# Substitutions in a nanobody against an HD domain-containing protein

Target, an HD domain-containing protein: MTKEVHDSLLSDLQEFFKDDYSGHDFNHTMRVYKLANNIAIQEHANLEIVSLAALLHDVDDVKLTQSINYQNARLLMNKYGIDQATQEEVIAIIQDVSFKGNQSKSPSTLEGKIVQDADRLDAIGAIGIARAFTFGGNHNRPLYNDEKPERNMDETSYRQHQSSTINHFYEKLLLLKDMMNTECARVLADQRHQFMVNYLEEFFDEIEGKK

Starting nanobody, numbered sequentially along the chain: QVQLVESGGGLVQAGGSLRLSCAASGLTDLIFAIAWFRRAPGKEREFVAAIRLVSGTTYYADSVKGRFTISRDHAKNTVSLQMNSLRPEDTAVYYCAADLVVLTPSQLGPDDFDYWGQGTRVTVSA

Backbone model:
Amino acid sequence: MTKEVHDSLLSDLQEFFKDDYSGHDFNHTMRVYKLANNIAIQEHANLEIVSLAALLHDVDDVKLTQSINYQNARLLMNKYGIDQATQEEVIAIIQDVSFKGNQSKSPSTLEGKIVQDADRLDAIGAIGIARAFTFGGNHNRPLYNDEKPERNMDETSYRQHQSSTINHFYEKLLLLKDMMNTECARVLADQRHQFMVNYLEEFFDEIEGKK
Amino acid sequence: QVQLVESGGGLVQAGGSLRLSCAASGLTDLIFAIAWFRRAPGKEREFVAAIRLVSGTTYYADSVKGRFTISRDHAKNTVSLQMNSLRPEDTAVYYCAADLVVLTPSQLGPDDFDYWGQGTRVTVSA
Repeated sequence: MTKEVHDSLLSDLQEFFKDDYSGHDFNHTMRVYKLANNIAIQEHANLEIVSLAALLHDVDDVKLTQSINYQNARLLMNKYGIDQATQEEVIAIIQDVSFKGNQSKSPSTLEGKIVQDADRLDAIGAIGIARAFTFGGNHNRPLYNDEKPERNMDETSYRQHQSSTINHFYEKLLLLKDMMNTECARVLADQRHQFMVNYLEEFFDEIEGKK
Repeated sequence: QVQLVESGGGLVQAGGSLRLSCAASGLTDLIFAIAWFRRAPGKEREFVAAIRLVSGTTYYADSVKGRFTISRDHAKNTVSLQMNSLRPEDTAVYYCAADLVVLTPSQLGPDDFDYWGQGTRVTVSA
């Protein structure tokens, strides 16, 4: 992409997300884009495919819009003259990185693997901790309680289960480092994972009045 | 899945010492705590000692405080229970258990631990 096309696409995305507070905001998109590009450089992936897929990965999310058949991603790529073969590859990646189905398969392409890794990385570490409690607060979840985490929950039971935000760490966030597709992402995920483990130890020490 | 293997059990005279070891394999980077439980003949499993693997924080049952020490051996990647001043009432099958959440004092019951070893027998003779 030329610099002009890149800057114009970013402006369109900033407008698209301007009123979103759900955790799929423009800042999330930009963090995923930056991570994905850094990983793509080190993994020798196609930077155009990775950049487009990362930037467009949330524009058709049902939490944000009533989109059908990835129409928002298609319209944006058409607007900037992205060829049809590139568009179909980008759409396939966006489909693969969806959280629906939850028993995640590794995407079929290196570029898809990188975007999925970058999106998962944004859910963990210091940013991930902040996002988890923001989400929990918006959904009336307690910070913690004495319930045990449930790791074998299907999607329907998961939505009906009122889990604490701390249990979300055990149920999902602490599992993500082992789901990384690329070596570069595994290195980053190990660091972010350790930060969350140290956070949880401190959290419970404070609850017990020891710190 | 987590697998736990105990070792170090045996027969010992009252006043003697034994050292039990617990080796964990599988999802080991998700383990937050290792505990020892014991079951005497005709009795239910009871808590003995536990350690948080990151902080090193330890918990002991009142009946073993001052006699038993739980520790992590980083060189062997194992958790050990040093049992000193053993008494006939310490006779039991000792089980290693693992928990995938941060351990709290209110959650030291058998139902609070997800994974269990097969146990090692300790017999303390008069």

All structures and changes in binding described here are computed predictions, and none has been checked by measurement.

## Candidate 1: D29S

D29S in CDR1 leaves predicted binding about the same. The binder's Asp29 forms a salt bridge with target Lys177 but also sits near the like charge of target Asp178. Serine gives up the bridge and hydrogen-bonds to Asp178. Elsewhere, salt bridges from binder Arg52 to target Glu208 and from binder Asp114 to target Arg151 disappear. Relief of the repulsion may offset these losses, and the starting design remains the parent sequence.

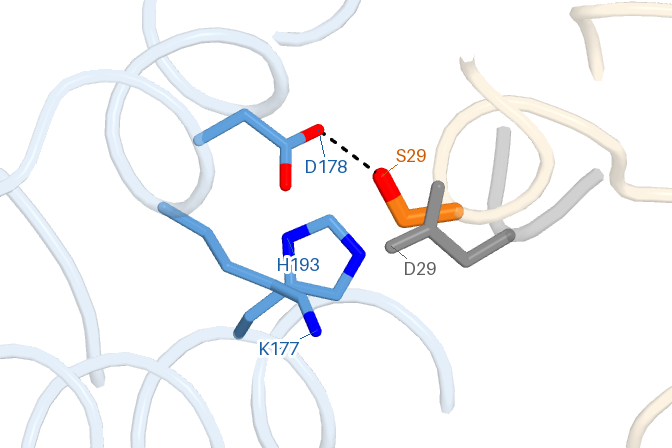
D29S with target Lys177, Asp178 and His193, showing the old side chain in gray, the new one in orange and target residues in blue. Each close-up shows one of several predicted models, with close polar atoms joined by dashes; a bond that most other predictions lack is treated as absent in the text.

## Candidate 2: V102I

The calculation is indifferent to V102I in CDR3. Like valine, isoleucine makes a backbone hydrogen bond to target Tyr170 and rests against target Leu200 and Phe204. The longer side chain also reaches target Glu201, while binder Asp114 loses its salt bridge to target Arg151. This hydrophobic patch appears to accept extra bulk without rewarding it, and the substitution is not kept.

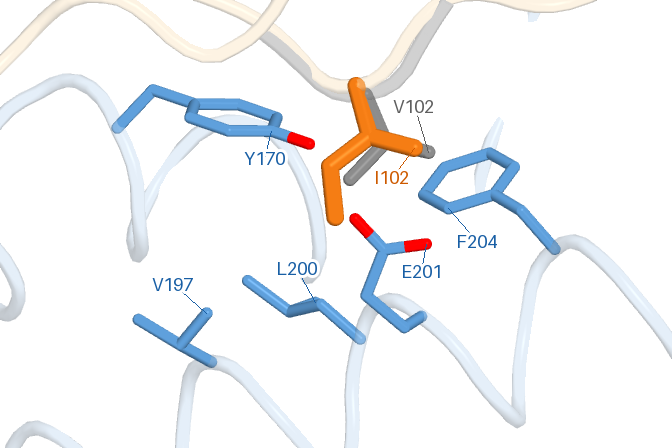
V102I with target Tyr170, Leu200, Glu201 and Phe204.

## Candidate 3: S55R+V102S+L103R+T104D

Predicted binding is far weaker with S55R+V102S+L103R+T104D, and the set is dropped. In the parent sequence, CDR2 Ser55 hydrogen-bonds to target Glu201, CDR3 Val102 and Thr104 lie against target Phe204, and CDR3 Leu103 grazes target Glu208. The candidate cannot be placed reliably on the target. Putting serine and aspartate beside an aromatic surface plausibly costs hydrophobic packing, but no single substitution can be blamed.

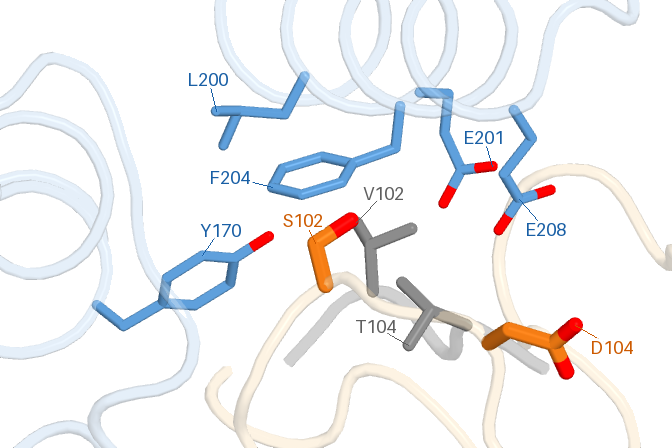
V102S and T104D with target Tyr170, Leu200, Phe204 and Glu208.

## Candidate 4: V54S

V54S in CDR2 is predicted to stabilize the complex. Valine leans against target Glu201, whereas serine hydrogen-bonds to Gln194 and Asn198 on the same target helix. A small hydroxyl probably suits these amide side chains better than a nonpolar branch does. Binder Phe32 also gains contact with target Leu200, and binder Arg52 loses its salt bridge to target Glu208. This candidate becomes the parent sequence.

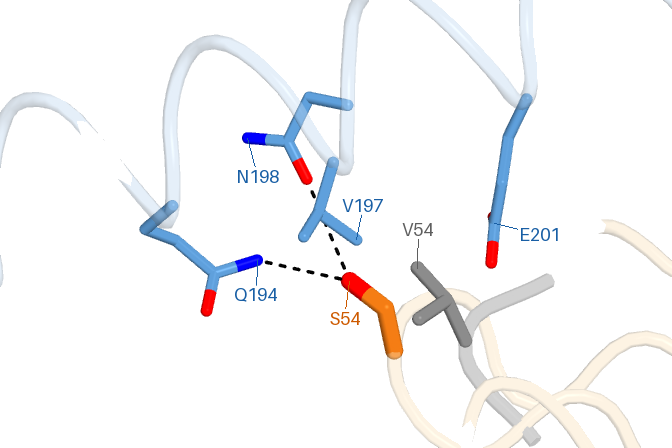
V54S with target Gln194, Val197, Asn198 and Glu201.

## Candidate 5: P105E

P105E in CDR3 makes no appreciable difference to predicted binding. Proline's contact with target Glu208 gives way to a salt bridge between the new glutamate and target Lys210. Such a pair may gain little over leaving both charges in water. The parent sequence keeps Pro105.

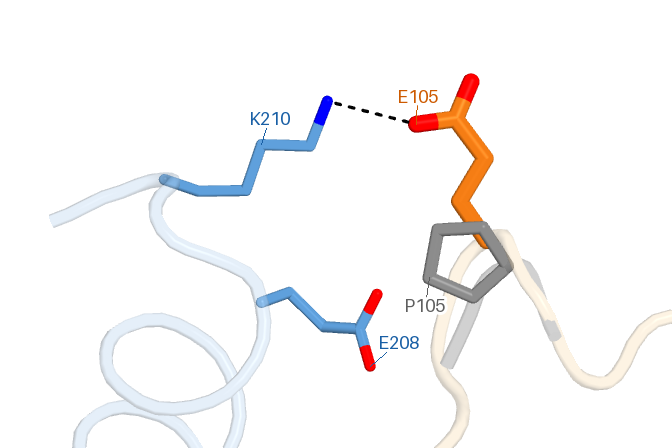
P105E with target Glu208 and Lys210.

## Candidate 6: R52F

R52F in CDR2 is strongly disfavored by the calculation. Binder Arg52 lies along target Glu201 and forms a salt bridge with target Asp205, while the phenylalanine variant yields no dependable model of the complex. An uncharged ring is likely a poor partner for this acidic stretch of helix. Arg52 stays.

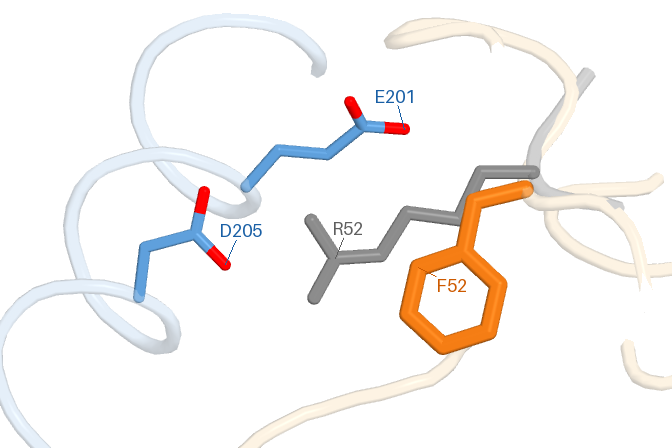
R52F, laid onto the pose of the parent sequence, with target Glu201 and Asp205.

## Candidate 7: D99T

With D99T in CDR3, predicted binding is stronger. Neither aspartate nor threonine touches the target consistently, and the other differences are losses: binder Leu30 leaves target Leu174, and binder Phe32 leaves target Leu200. The contacts therefore do not explain the gain, although an effect on loop shape or overall charge is possible. D99T joins V54S in the parent sequence.

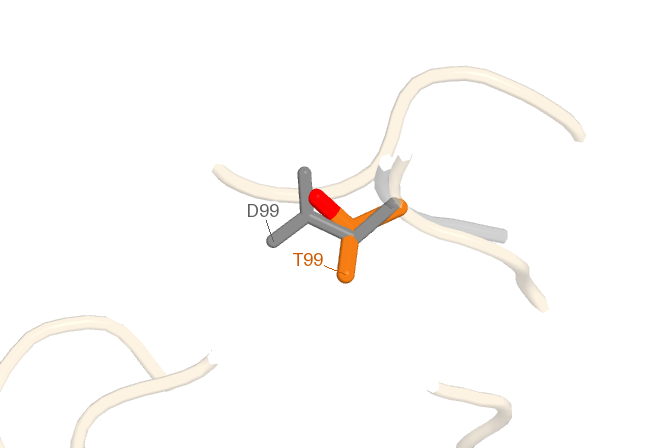
D99T, with no target residue close enough to be drawn.

## Candidate 8: L30P+F32Y+S54R+V101I

L30P+F32Y+S54R+V101I is predicted to destabilize the complex severely. In the parent sequence, Leu30 meets target Leu175, Phe32 sits among target Tyr170, Leu174 and Val197, and Val101 touches target Pro149 and Tyr170. Binder Ser54 supplies the hydrogen bonds to target Gln194 and Asn198. No trustworthy bound arrangement emerges for the candidate. Crowding by the larger side chains or strain from proline could contribute, but their effects cannot be separated. None is kept.

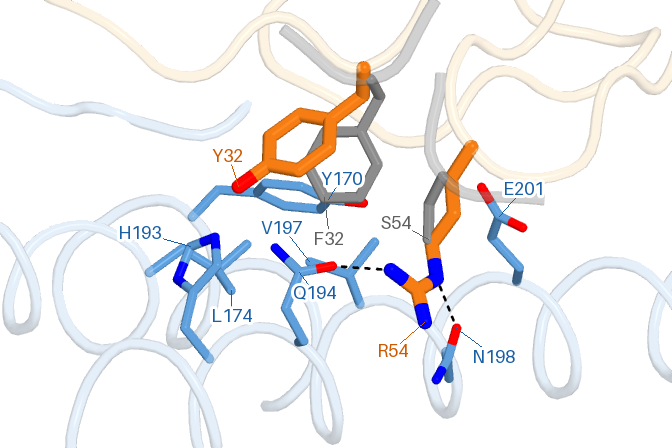
S54R and F32Y with target Tyr170, Leu174, Gln194, Val197 and Asn198.

## Candidate 9: V101T

Predicted binding holds steady with V101T in CDR3. Threonine has nearly the same branched shape as valine and keeps its contacts with target Pro149 and Tyr170. The site seems to tolerate a hydroxyl when that shape is preserved. The parent sequence retains valine.

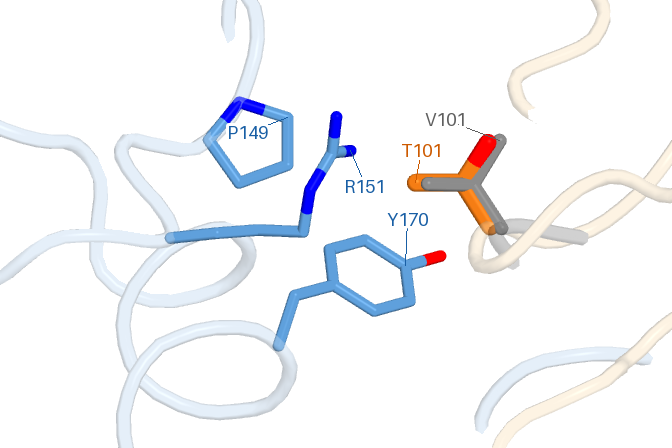
V101T with target Pro149, Arg151 and Tyr170.

## Candidate 10: I34M+S54A+T99S+V101A

The calculation heavily disfavors I34M+S54A+T99S+V101A. Binder Ala54 touches target Glu201 but lacks the hydroxyl that bonds to target Gln194 and Asn198. Binder Ala101 still reaches target Tyr170 but falls short of target Pro149. Binder positions 34 and 99 make no lasting target contact before or after.

New contacts elsewhere, including binder Phe32 with target Leu200, do not rescue the candidate. The lost hydrogen bonds and thinner packing are plausible causes, though neither is isolated here. The parent sequence stands.

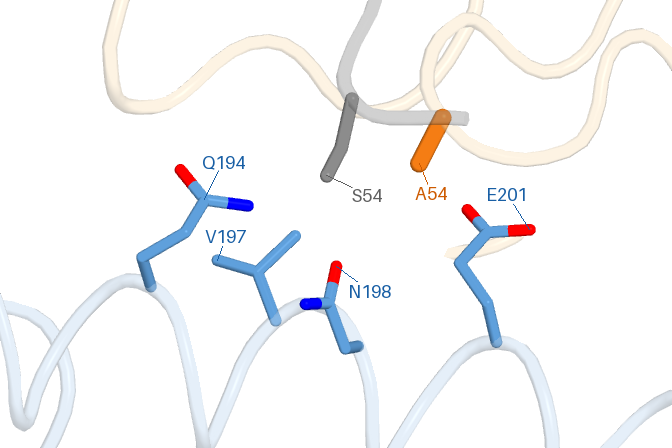
S54A with target Gln194, Val197, Asn198 and Glu201.

## Candidate 11: P105A

P105A is neutral in the calculation. In the current parent sequence Pro105 has no persistent target contact, and alanine only brushes target Lys210. Together with P105E, this suggests a permissive position at the rim of the interface. The substitution is not adopted.

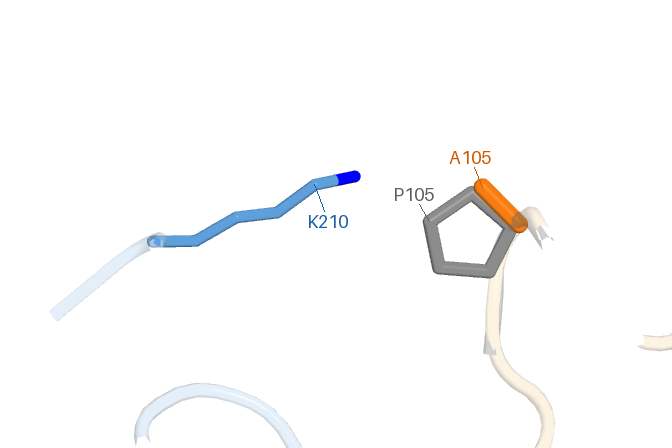
P105A with target Lys210.

## Candidate 12: L30M+S54N+S55Y+L100Y

Predicted binding is much weaker with L30M+S54N+S55Y+L100Y. Yet binder Met30 reaches both Leu174 and Leu175 of the target, binder Asn54 keeps the hydrogen bonds to target Gln194 and Asn198, and binder Tyr55 bonds to target Glu202 in place of Glu201. Binder Tyr100 spreads over target Pro149, Arg151 and Tyr170 but loses leucine's backbone hydrogen bond to Arg151.

Contacts also shift elsewhere, with binder Thr104 leaving target Glu208 as binder Arg52 and Tyr59 engage it. The larger side chains may alter how the loops sit, but the contacts do not clearly explain so large a loss. The set is discarded.

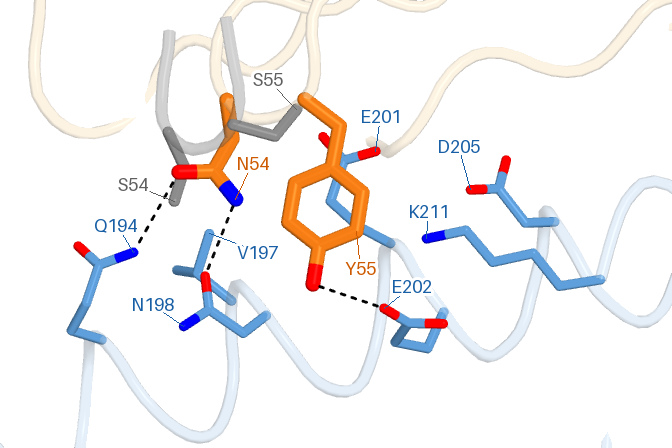
S54N and S55Y with target Gln194, Asn198, Glu201 and Glu202.

## Candidate 13: L30P

On its own, L30P in CDR1 is predicted to destabilize the complex. Proline still touches target Leu175, but the neighboring binder Asp29 loses its packing and salt bridge with target Lys177, along with its closeness to target Asp178. Since D29S gives up that bridge at no net predicted cost, a loop distorted by proline's constrained backbone is the likelier cause. Leu30 is retained.

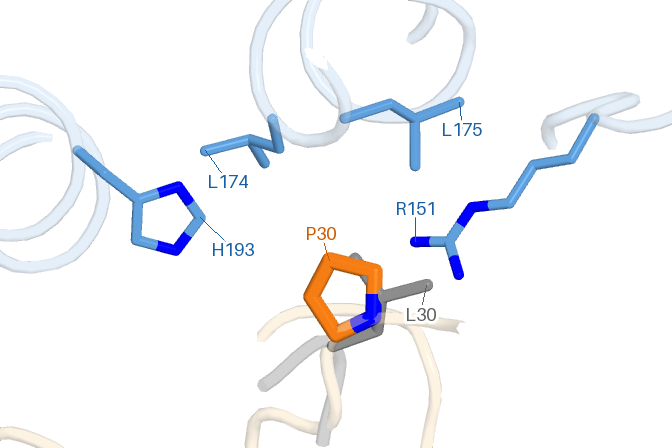
L30P with target Arg151, Leu174, Leu175 and His193.

## Candidate 14: D29S

Made now alongside V54S+D99T, D29S again leaves predicted binding essentially unchanged. Serine replaces the salt bridge to target Lys177 with a hydrogen bond to target Asp178 and a backbone hydrogen bond to target His193. As before, removing an attraction and a repulsion together seems to be an even trade. The parent sequence keeps Asp29.

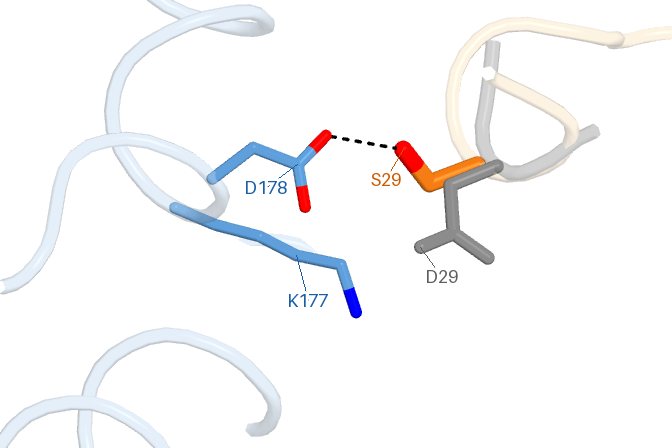
D29S with target Lys177 and Asp178.

## Candidate 15: L100Y+V102Y+T104Y+S106R

The CDR3 set L100Y+V102Y+T104Y+S106R makes predicted binding far weaker. In the parent sequence, Leu100 and Val102 make backbone hydrogen bonds to target Arg151 and Tyr170, respectively. Binder Val102 and Thr104 cover target Phe204, and binder Ser106 skims target Glu208. How the candidate would sit on the target is uncertain. The tyrosines may be too bulky for a loop that lies so close to the surface, though individual effects are unknown. None is carried forward.

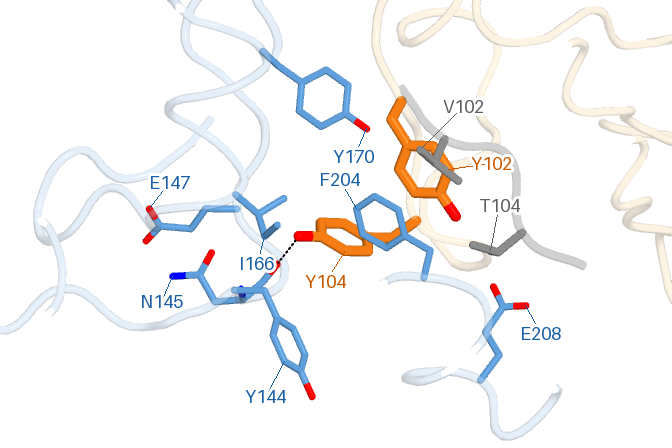
V102Y and T104Y with target residues including Tyr170, Phe204 and Glu208.

## Candidate 16: R52K

R52K is disfavored by the calculation. Lysine preserves the salt bridges to target Glu201 and Asp205 but loses arginine's packing against Glu201. Nearby, binder Ser54 no longer hydrogen-bonds to target Gln194 and Asn198, nor binder Ser55 to Glu201. The penalty is smaller than for R52F, suggesting that positive charge does part of the job, while arginine's broad, flat end also helps position CDR2. Arginine remains in the parent sequence.

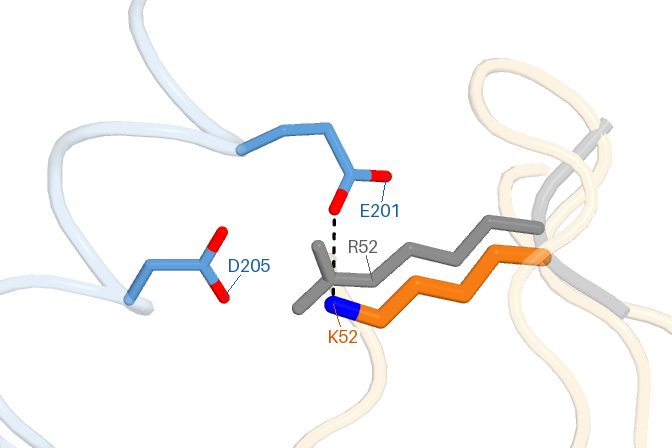
R52K with target Glu201 and Asp205.

## Candidate 17: D29S+F32L+V102I+P105A

D29S+F32L+V102I+P105A is favored by the calculation and becomes the parent sequence. Binder Ser29 again trades the salt bridge with target Lys177 for a hydrogen bond to target Asp178. In CDR1, Leu32 keeps phenylalanine's contacts with target Tyr170 and Val197 but not Leu174. Binder Ile102 retains valine's interactions and adds packing against target Tyr170, while binder Ala105 just reaches target Lys210.

D29S, V102I and P105A are each neutral in earlier candidates, and F32L is never tested alone. The gain could therefore come from F32L or from the substitutions acting together.

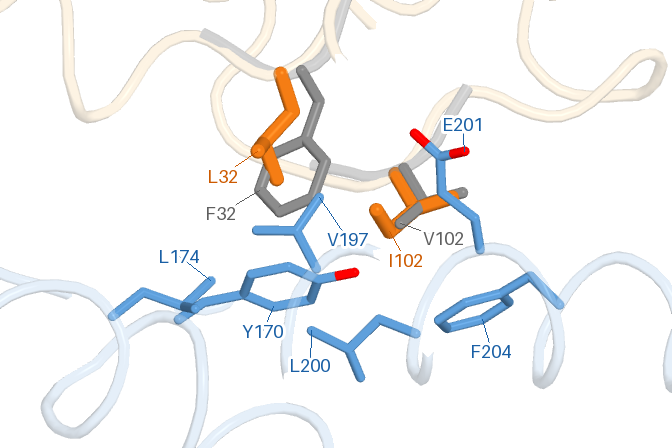
V102I and F32L with target Tyr170, Leu174, Val197, Leu200 and Phe204.

## The final sequence and what the target favors

Candidate 17 is the best design overall: QVQLVESGGGLVQAGGSLRLSCAASGLTSLILAIAWFRRAPGKEREFVAAIRLSSGTTYYADSVKGRFTISRDHAKNTVSLQMNSLRPEDTAVYYCAATLVILTASQLGPDDFDYWGQGTRVTVSA

It carries D29S+F32L+V54S+D99T+V102I+P105A. Its predicted binding is far stronger than that of the starting nanobody, and its interface is modelled with confidence.

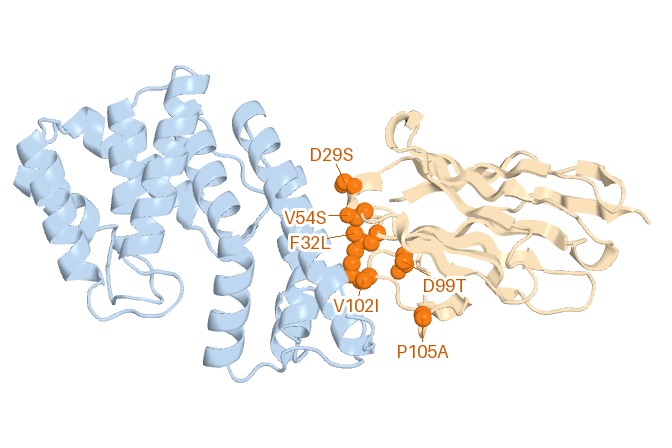
The whole final complex, with the target in pale blue, the binder in pale orange and side chains that differ from the start as orange spheres.

The predictions favor a binder that covers the target's nonpolar surface with medium-sized side chains. Binder Leu30 meets target Leu175, and binder Leu32 meets target Tyr170 and Val197. Valine or threonine at binder position 101 fits target Pro149 and Tyr170, while valine or isoleucine at 102 covers target Leu200 and Phe204, with binder Thr104 alongside. Backbone hydrogen bonds from binder positions 100 and 102 tie CDR3 to target Arg151 and Tyr170.

On the polar side, the calculation prefers arginine at binder position 52, facing target Glu201 and Asp205, and serine at 54, facing target Gln194 and Asn198, with binder Ser55 bonding to Glu201. It also prefers threonine to aspartate at binder position 99, despite the lack of direct contact. Binder positions 29 and 105 tolerate the alternatives tried.

The predictions argue against replacing binder Arg52, even with lysine, and against proline at binder position 30. They also disfavor the tested combinations that load the contact loops with bulky or charged residues, or that trim both positions 54 and 101 to alanine.